# Designing a nanobody against ribosomal protein bS6

The target is small ribosomal subunit protein bS6 from an Anaerolineae bacterium.

Target sequence: MNEYELMYIVHPEADKDGVTVVSEQLASWISEQGGEISKTNVWGRRKLAYAIKKQTEGTYVVVDLKLDGEALSEVERNVKLHEQVLRYMFIRKDN

Starting nanobody, numbered sequentially along the chain: QVQLVESGGGLAKPGGSLRLSCVATGTIYYILVMGWYRQAPGKDRELVAEIDIFGDTNYADSVKGRFTISRDDAKNAVYLQMSDLKSEDTAVYYCNIEAILSPSDPGESYDYWGQGTRVTVSS

Backbone model:
């Protein structure tokens, strides 16, 4: 298993409960692929440097996870298609 | 305490190239935005280029197509590749970052500035 850090931005219409729903969906996708989340940090609502999908702010969430490299593409596909996720990136943490 | 160290400035001829580098040192959790500003004598400081943590860029109109910003998060570094230099590019160039310093307080971000590196473009 590889270690990853996932940063994603949730649409500002989502309140705290909405962010929790997105976070739980992400956890389900990771678990379905045999992965494991070690930590989730909600950074809170921040202004964006530029508009994303006509939004000038969003809620940043950072997740530390372990996942097989072969499974990453399926998790990424689900994240990319989520209507409440404005932006995301995975960072491999091979320490 | 965060410190920014700029390098790569100097004298260039019109049409020439320079590469500016800036490295952030100190305890940093994340750098959300890295950028370059410049100030010519008698003028206000202006944005030249910036790049966010996702790699998306924003350039001043006057440098589009000539300058390229990039970042290397493993080194906490930002670069400005300057090409087709013009006399109007003569200025002191400042590195700027917006950073989160601690995972225990990710709601707070701070701006830091370098001391500047001089770029002179003259025939």

All structures and effects on binding here are computed predictions, not measurements.

## 1. F54L

Problem: What happens when F54L trades an aromatic ring in the binder's CDR2 for a smaller, branched side chain?

Solution: Computed binding goes down. Neither this variant nor the starting design is placed reliably on the target, so contacts cannot explain why. The starting design remains the baseline.

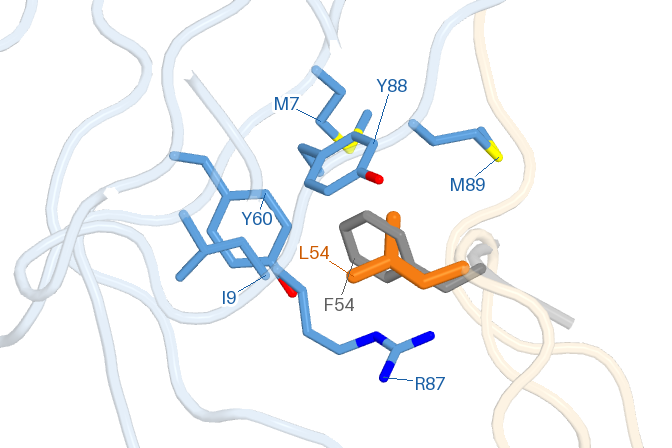
F54L near target M7, I9 and Y88, with the old side chain gray, the new one orange and target residues blue. The close-ups each come from a single predicted structure, whose polar contacts are dashed; a bond that most other predictions lack is treated as absent in the text.

## 2. F54L and D56N

Problem: How does F54L fare alongside D56N, which removes a negative charge from CDR2?

Solution: The pair is predicted to bind worse than the baseline and is dropped. The binding position is still uncertain, leaving the role of D56N unclear.

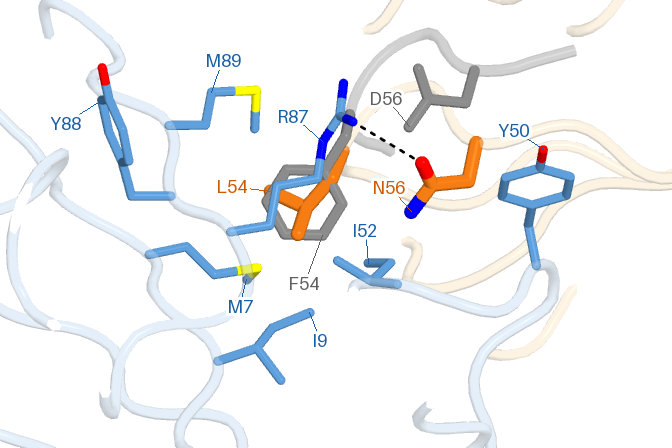
F54L and D56N with target residues including M7, Y50 and R87.

## 3. V33Y and I53Y

Problem: What follows from adding bulky tyrosines, V33Y in CDR1 and I53Y in CDR2?

Solution: This variant is expected to be a weaker binder, so the baseline stands. There is no dependable model of the complex to show which tyrosine might be responsible.

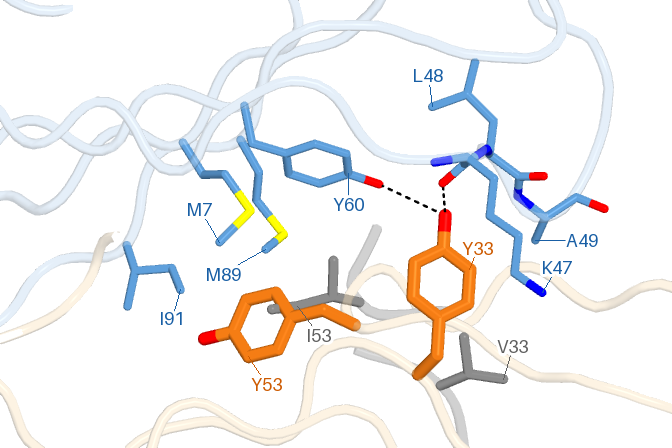
I53Y and V33Y with target residues including M7, A49 and M89.

## 4. L32M and G107R

Problem: L32M puts a flexible methionine in CDR1, and G107R puts an arginine in CDR3. Which way does binding move?

Solution: Computed binding goes up, and both replacements enter the baseline. The nanobody now takes a well-defined position. Its M32 lies against target W43 and Y60, while its R107 hydrogen-bonds to the backbone of target W43. Methionine fits well against aromatic rings, and arginine is a far-reaching hydrogen-bond donor, so either or both may contribute.

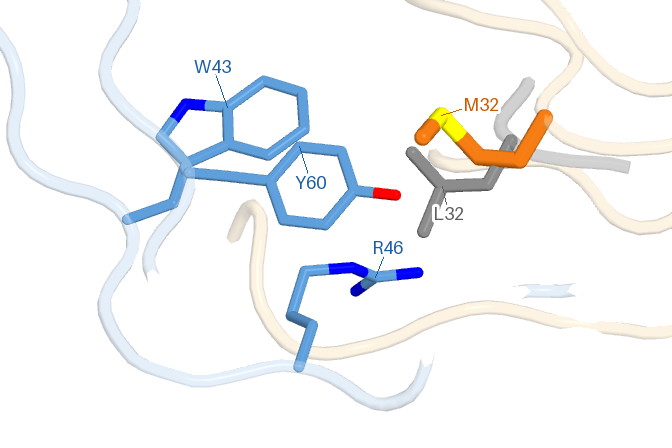
L32M beside target W43, R46 and Y60.

## 5. Y29W

Problem: What does enlarging a CDR1 ring with Y29W do?

Solution: The variant is predicted to bind better and becomes the baseline. Binder Y29 only grazes target E5 and W43, whereas W29 rests against W43. The broader ring probably covers more of this nonpolar surface, enough to outweigh the loss of binder R107's hydrogen bond to the W43 backbone.

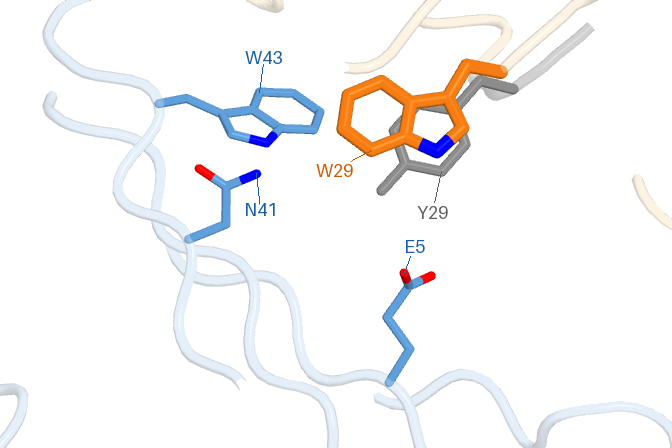
Y29W beside target E5, N41 and W43.

## 6. Y30F, F54L and R107T

Problem: What if all three CDR loops get a smaller side chain, through Y30F, F54L and R107T?

Solution: Computed binding goes down sharply, and the variant, now without a reliable position, is discarded. In the baseline, binder Y30 hydrogen-bonds to target E5, and binder R107 leans on target W43. Binder F54 sits among target M7, I9, Y60, R87, Y88 and M89. Losing the hydroxyl, the long arginine or the ring could each matter.

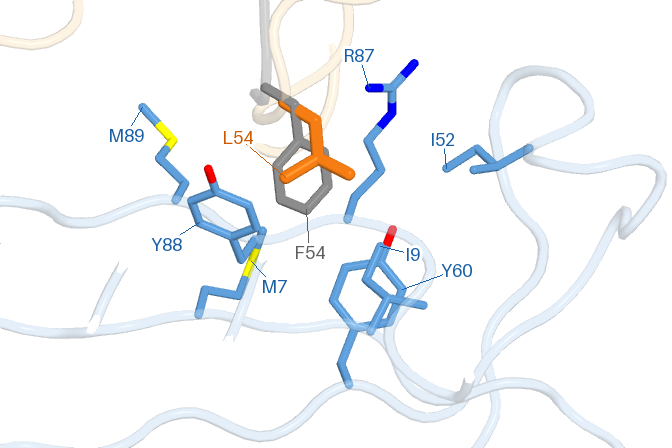
F54L among target residues including M7, I9, Y60 and M89.

## 7. I53W and S109P

Problem: How does the design respond to I53W in CDR2 together with S109P in CDR3?

Solution: A much weaker binder is expected, and neither replacement is kept. Baseline I53 meets target M7 and M89, and baseline S109 just brushes target R46, but the variant cannot be placed with confidence. Proline may constrain CDR3 unfavorably, although its effect cannot be separated from the tryptophan's.

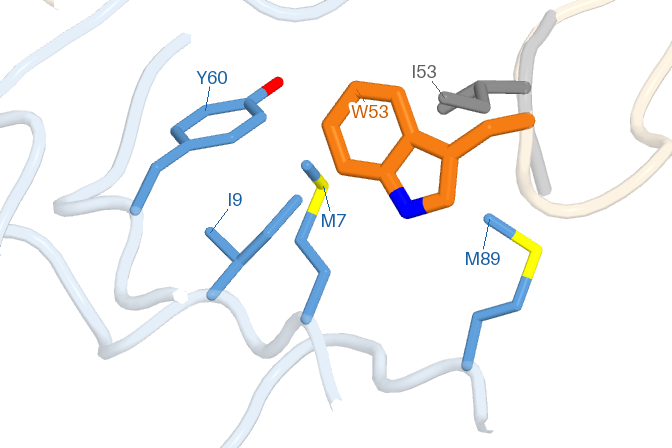
I53W with target M7, I9, Y60 and M89.

## 8. Y30L, P106L and S109R

Problem: What comes of combining Y30L in CDR1 with P106L and S109R in CDR3?

Solution: The variant is predicted to bind far worse, with no clear binding position, so the baseline holds. Leucine cannot reproduce binder Y30's hydrogen bond to target E5. Binder P106 rests on target W43 and hydrogen-bonds through its backbone to target R46, so replacing this rigid residue may also unsettle CDR3.

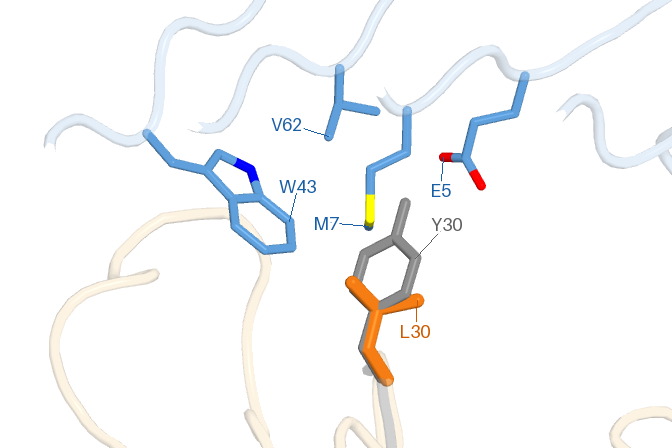
Y30L laid onto the baseline's pose, with target E5, M7, W43 and V62.

## 9. Y30H, E50D and D52R

Problem: Y30H puts a smaller ring in CDR1, while E50D shortens an acid and D52R reverses a charge in CDR2. What is the net effect?

Solution: Computed binding goes down, and the set is dropped. Binder H30 keeps the hydrogen bond to target E5 and the contact with W43, but no longer packs against E5 or M7. Binder positions 50, 52 and 58 all lose contact with target Y50, with R52 meeting target A49 instead. Poorer coverage of both patches plausibly explains the decline.

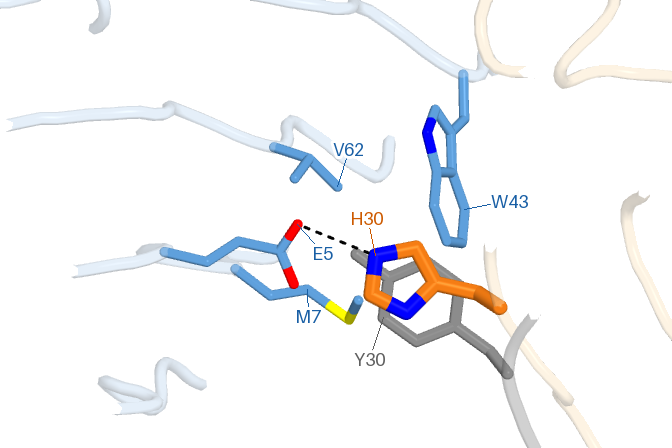
Y30H with target E5, M7, W43 and V62.

## 10. M32V and E98Q

Problem: What happens when M32V shortens a CDR1 side chain and E98Q neutralizes one in CDR3?

Solution: This is expected to be a far weaker binder, and the baseline stays. Where binder M32 presses against target W43 and Y60, valine only skims W43 and R46. Binder E98's salt bridge to target R46 also disappears. Elsewhere, binder I53 and N58 lose target M89 and Y50, respectively. New contacts from binder W29 to target N41 and binder S109 to target R46 apparently cannot compensate.

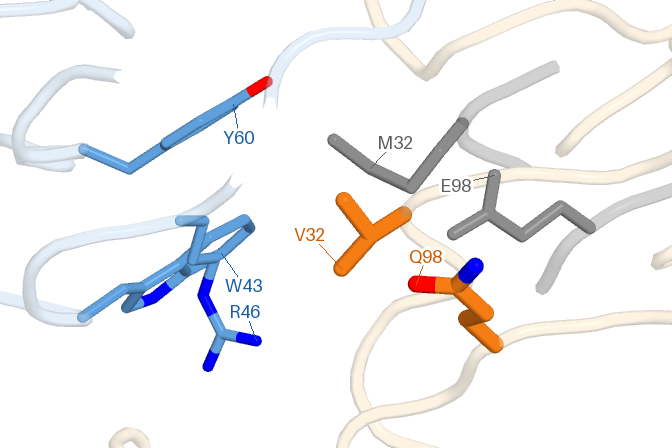
M32V and E98Q with target W43, R46 and Y60.

## 11. N58R and D111Y

Problem: N58R in CDR2 and D111Y in CDR3 both shift the binder's charge toward positive. How does the pair fare?

Solution: It is predicted to bind better, and both replacements are carried forward. Binder R58 lies against target Y50, as the asparagine does, and position 111 has no lasting target contact before or after. Binder S109 gains a hydrogen bond to target R46, which suggests an indirect benefit, but the contacts do not single out either replacement.

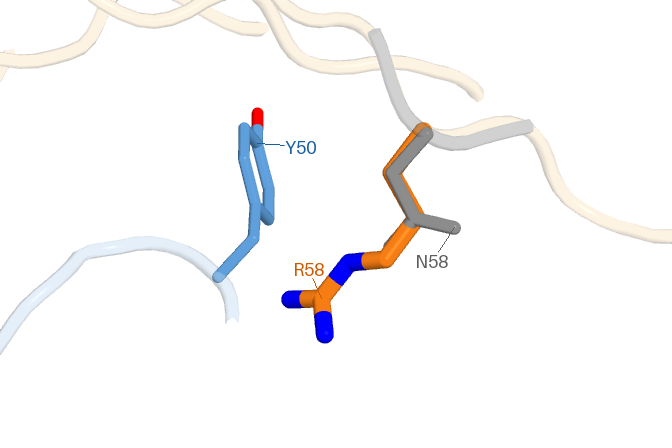
N58R beside target Y50.

## 12. Y30T

Problem: Threonine and tyrosine both carry a hydroxyl. What does Y30T alone do in CDR1?

Solution: Computed binding goes down steeply, so the baseline keeps Y30. That tyrosine hydrogen-bonds to target E5 and packs against E5, M7 and W43, whereas the variant has no trustworthy placement. Threonine is probably too short to deliver its hydroxyl or cover the same surface.

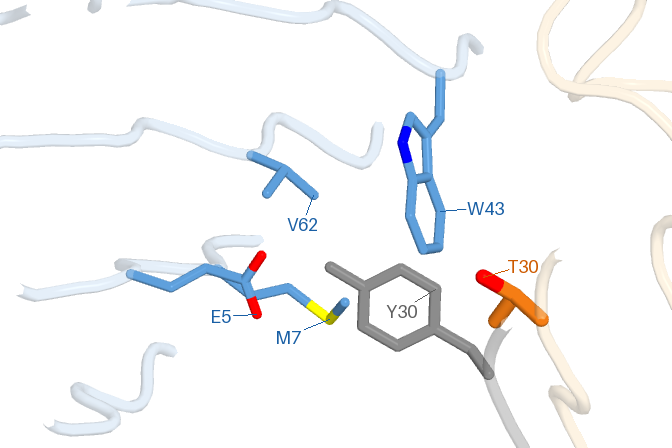
Y30T with target E5, M7, W43 and V62.

## 13. D56Y and I100Q

Problem: What results from an aromatic D56Y in CDR2 and a polar I100Q in CDR3?

Solution: The variant is predicted to bind much worse and is set aside, its position no longer well defined. Baseline D56 forms a salt bridge with target R87 and contacts target Y50, while baseline I100 lies against target W43 and R46. Tyrosine lacks the charge for that bridge, and glutamine is less hydrophobic than isoleucine, so either could be costly.

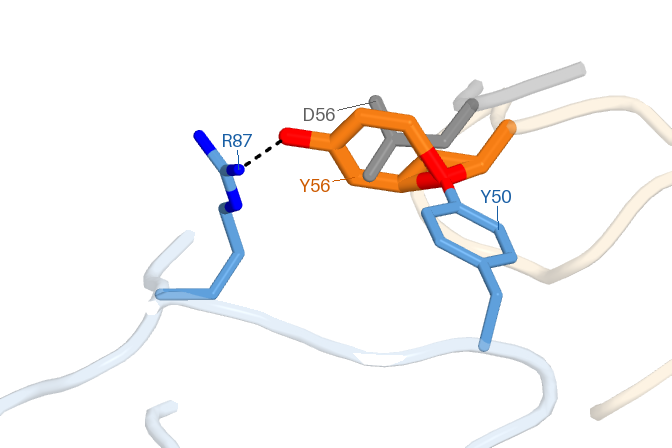
D56Y with target Y50 and R87.

## 14. Y30S and T57I

Problem: How does a small serine in CDR1, Y30S, combine with a nonpolar T57I in CDR2?

Solution: A far weaker binder is expected, leaving the baseline unchanged. The variant's placement is uncertain. Since baseline T57 hardly reaches target Y50, the likelier cause is losing binder Y30's ring and its reach to target E5, as with Y30T.

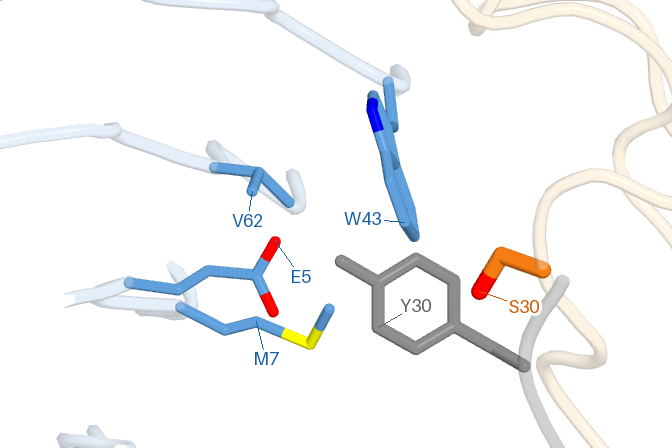
Y30S with target E5, M7, W43 and V62.

## 15. Y30F and R58W

Problem: Y30F keeps the CDR1 ring without its hydroxyl, and R58W adds a ring to CDR2. What follows?

Solution: Computed binding goes down a long way, and neither replacement is kept. Binder F30 nestles among target M7, W43, V62 and I91 but cannot hydrogen-bond to E5, while binder W58 still contacts target Y50. Binder I100 loses its packing against target R46, and binder P106 its hydrogen bond to it. These losses seem to outweigh new contacts with target N41, A49 and the W43 and Y50 backbones, though either replacement could be responsible.

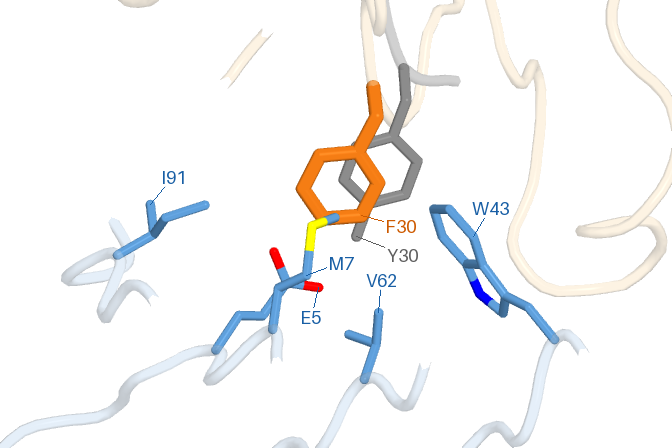
Y30F with target E5, M7, W43, V62 and I91.

## 16. Y30F, V33A and E98K

Problem: What if Y30F and V33A trim CDR1 while E98K reverses a charge in CDR3?

Solution: This variant is predicted to bind far worse, with no reliable placement, and is dropped. Phenylalanine cannot hydrogen-bond to target E5, and lysine may repel target R46, the salt-bridge partner of binder E98. Baseline V33 only brushes target A49, so its contacts say little about V33A.

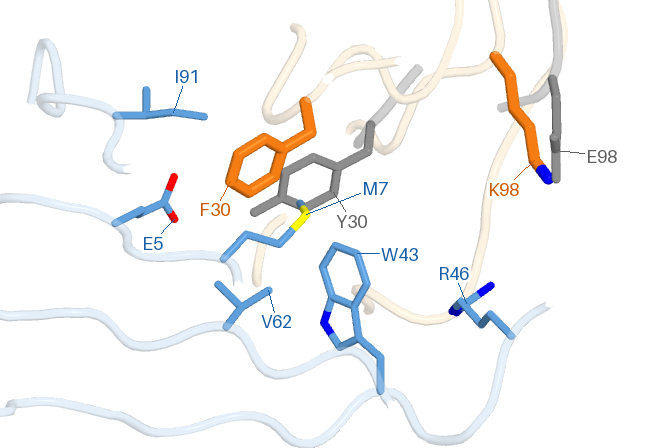
Y30F and E98K with target residues including E5, W43 and R46.

## 17. D52T, I53W and G55R

Problem: How does reshaping CDR2 with D52T, I53W and G55R affect the design?

Solution: It is expected to be a stronger binder, and all three replacements are kept. Binder W53 retains target M7 and M89 and also reaches I91. Binder R55 lies against target M89, where glycine has no steady contact, and binder T52 stays on target Y50. Binder M32 gains target M7, although binder D56 loses its backbone hydrogen bond with target Y50. Fuller coverage of the hydrophobic strands probably helps. I53W also appears in variant 7, so its outcome seems to depend on the accompanying sequence.

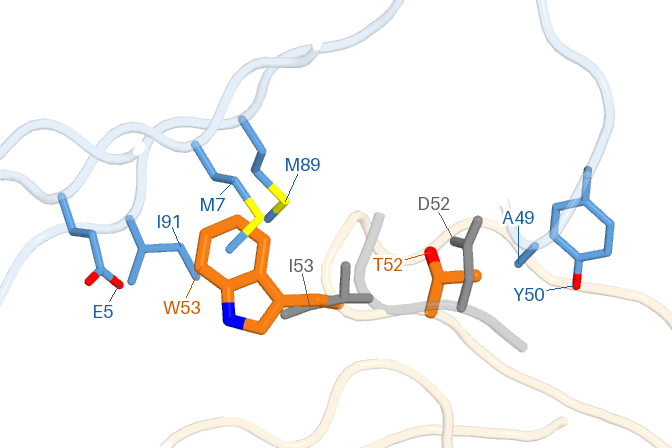
I53W and D52T with target residues including M7, Y50, M89 and I91.

## The final design

Variant 17 is the best overall and is predicted to bind far better than the starting design. It carries Y29W, L32M, D52T, I53W, G55R, N58R, G107R and D111Y.

Final sequence: QVQLVESGGGLAKPGGSLRLSCVATGTIWYIMVMGWYRQAPGKDRELVAEITWFRDTRYADSVKGRFTISRDDAKNAVYLQMSDLKSEDTAVYYCNIEAILSPSDPRESYYYWGQGTRVTVSS

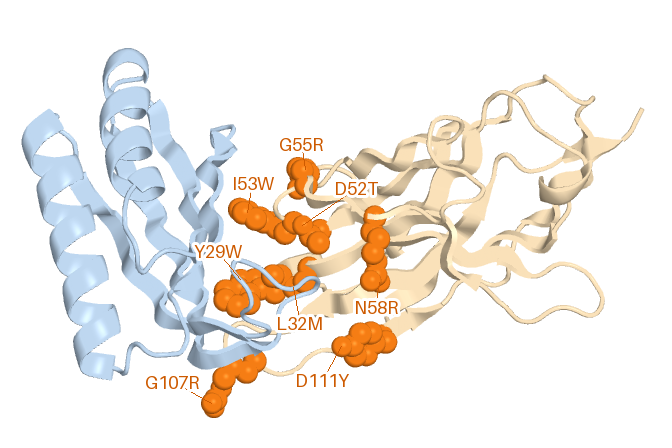
The whole final complex, with the target pale blue, the binder pale orange and side chains that differ from the start as orange spheres.

## What this target wants from a binder

The predictions favor large nonpolar side chains across the target's strands. Binder W29 and M32 cover target W43, joined by I100, P106 and R107 from CDR3. Binder W53 and F54 cover the patch around target M7, I9, M89 and I91, with binder R55 alongside. Binder E50, T52, D56 and R58 gather around the target's loop residue Y50.

They also favor specific polar partners: tyrosine at binder position 30, offering both a ring and a hydrogen bond to target E5, and acids at binder positions 56 and 98, facing target R87 and R46.

The clearest things to avoid are replacing binder Y30, since every variant that does so is predicted to bind worse, and shrinking binder F54 to leucine. Shortening binder M32, removing either salt-bridging acid, adding or removing CDR3 prolines and losing contact with target Y50 also look unfavorable, though that evidence comes only from combined replacements.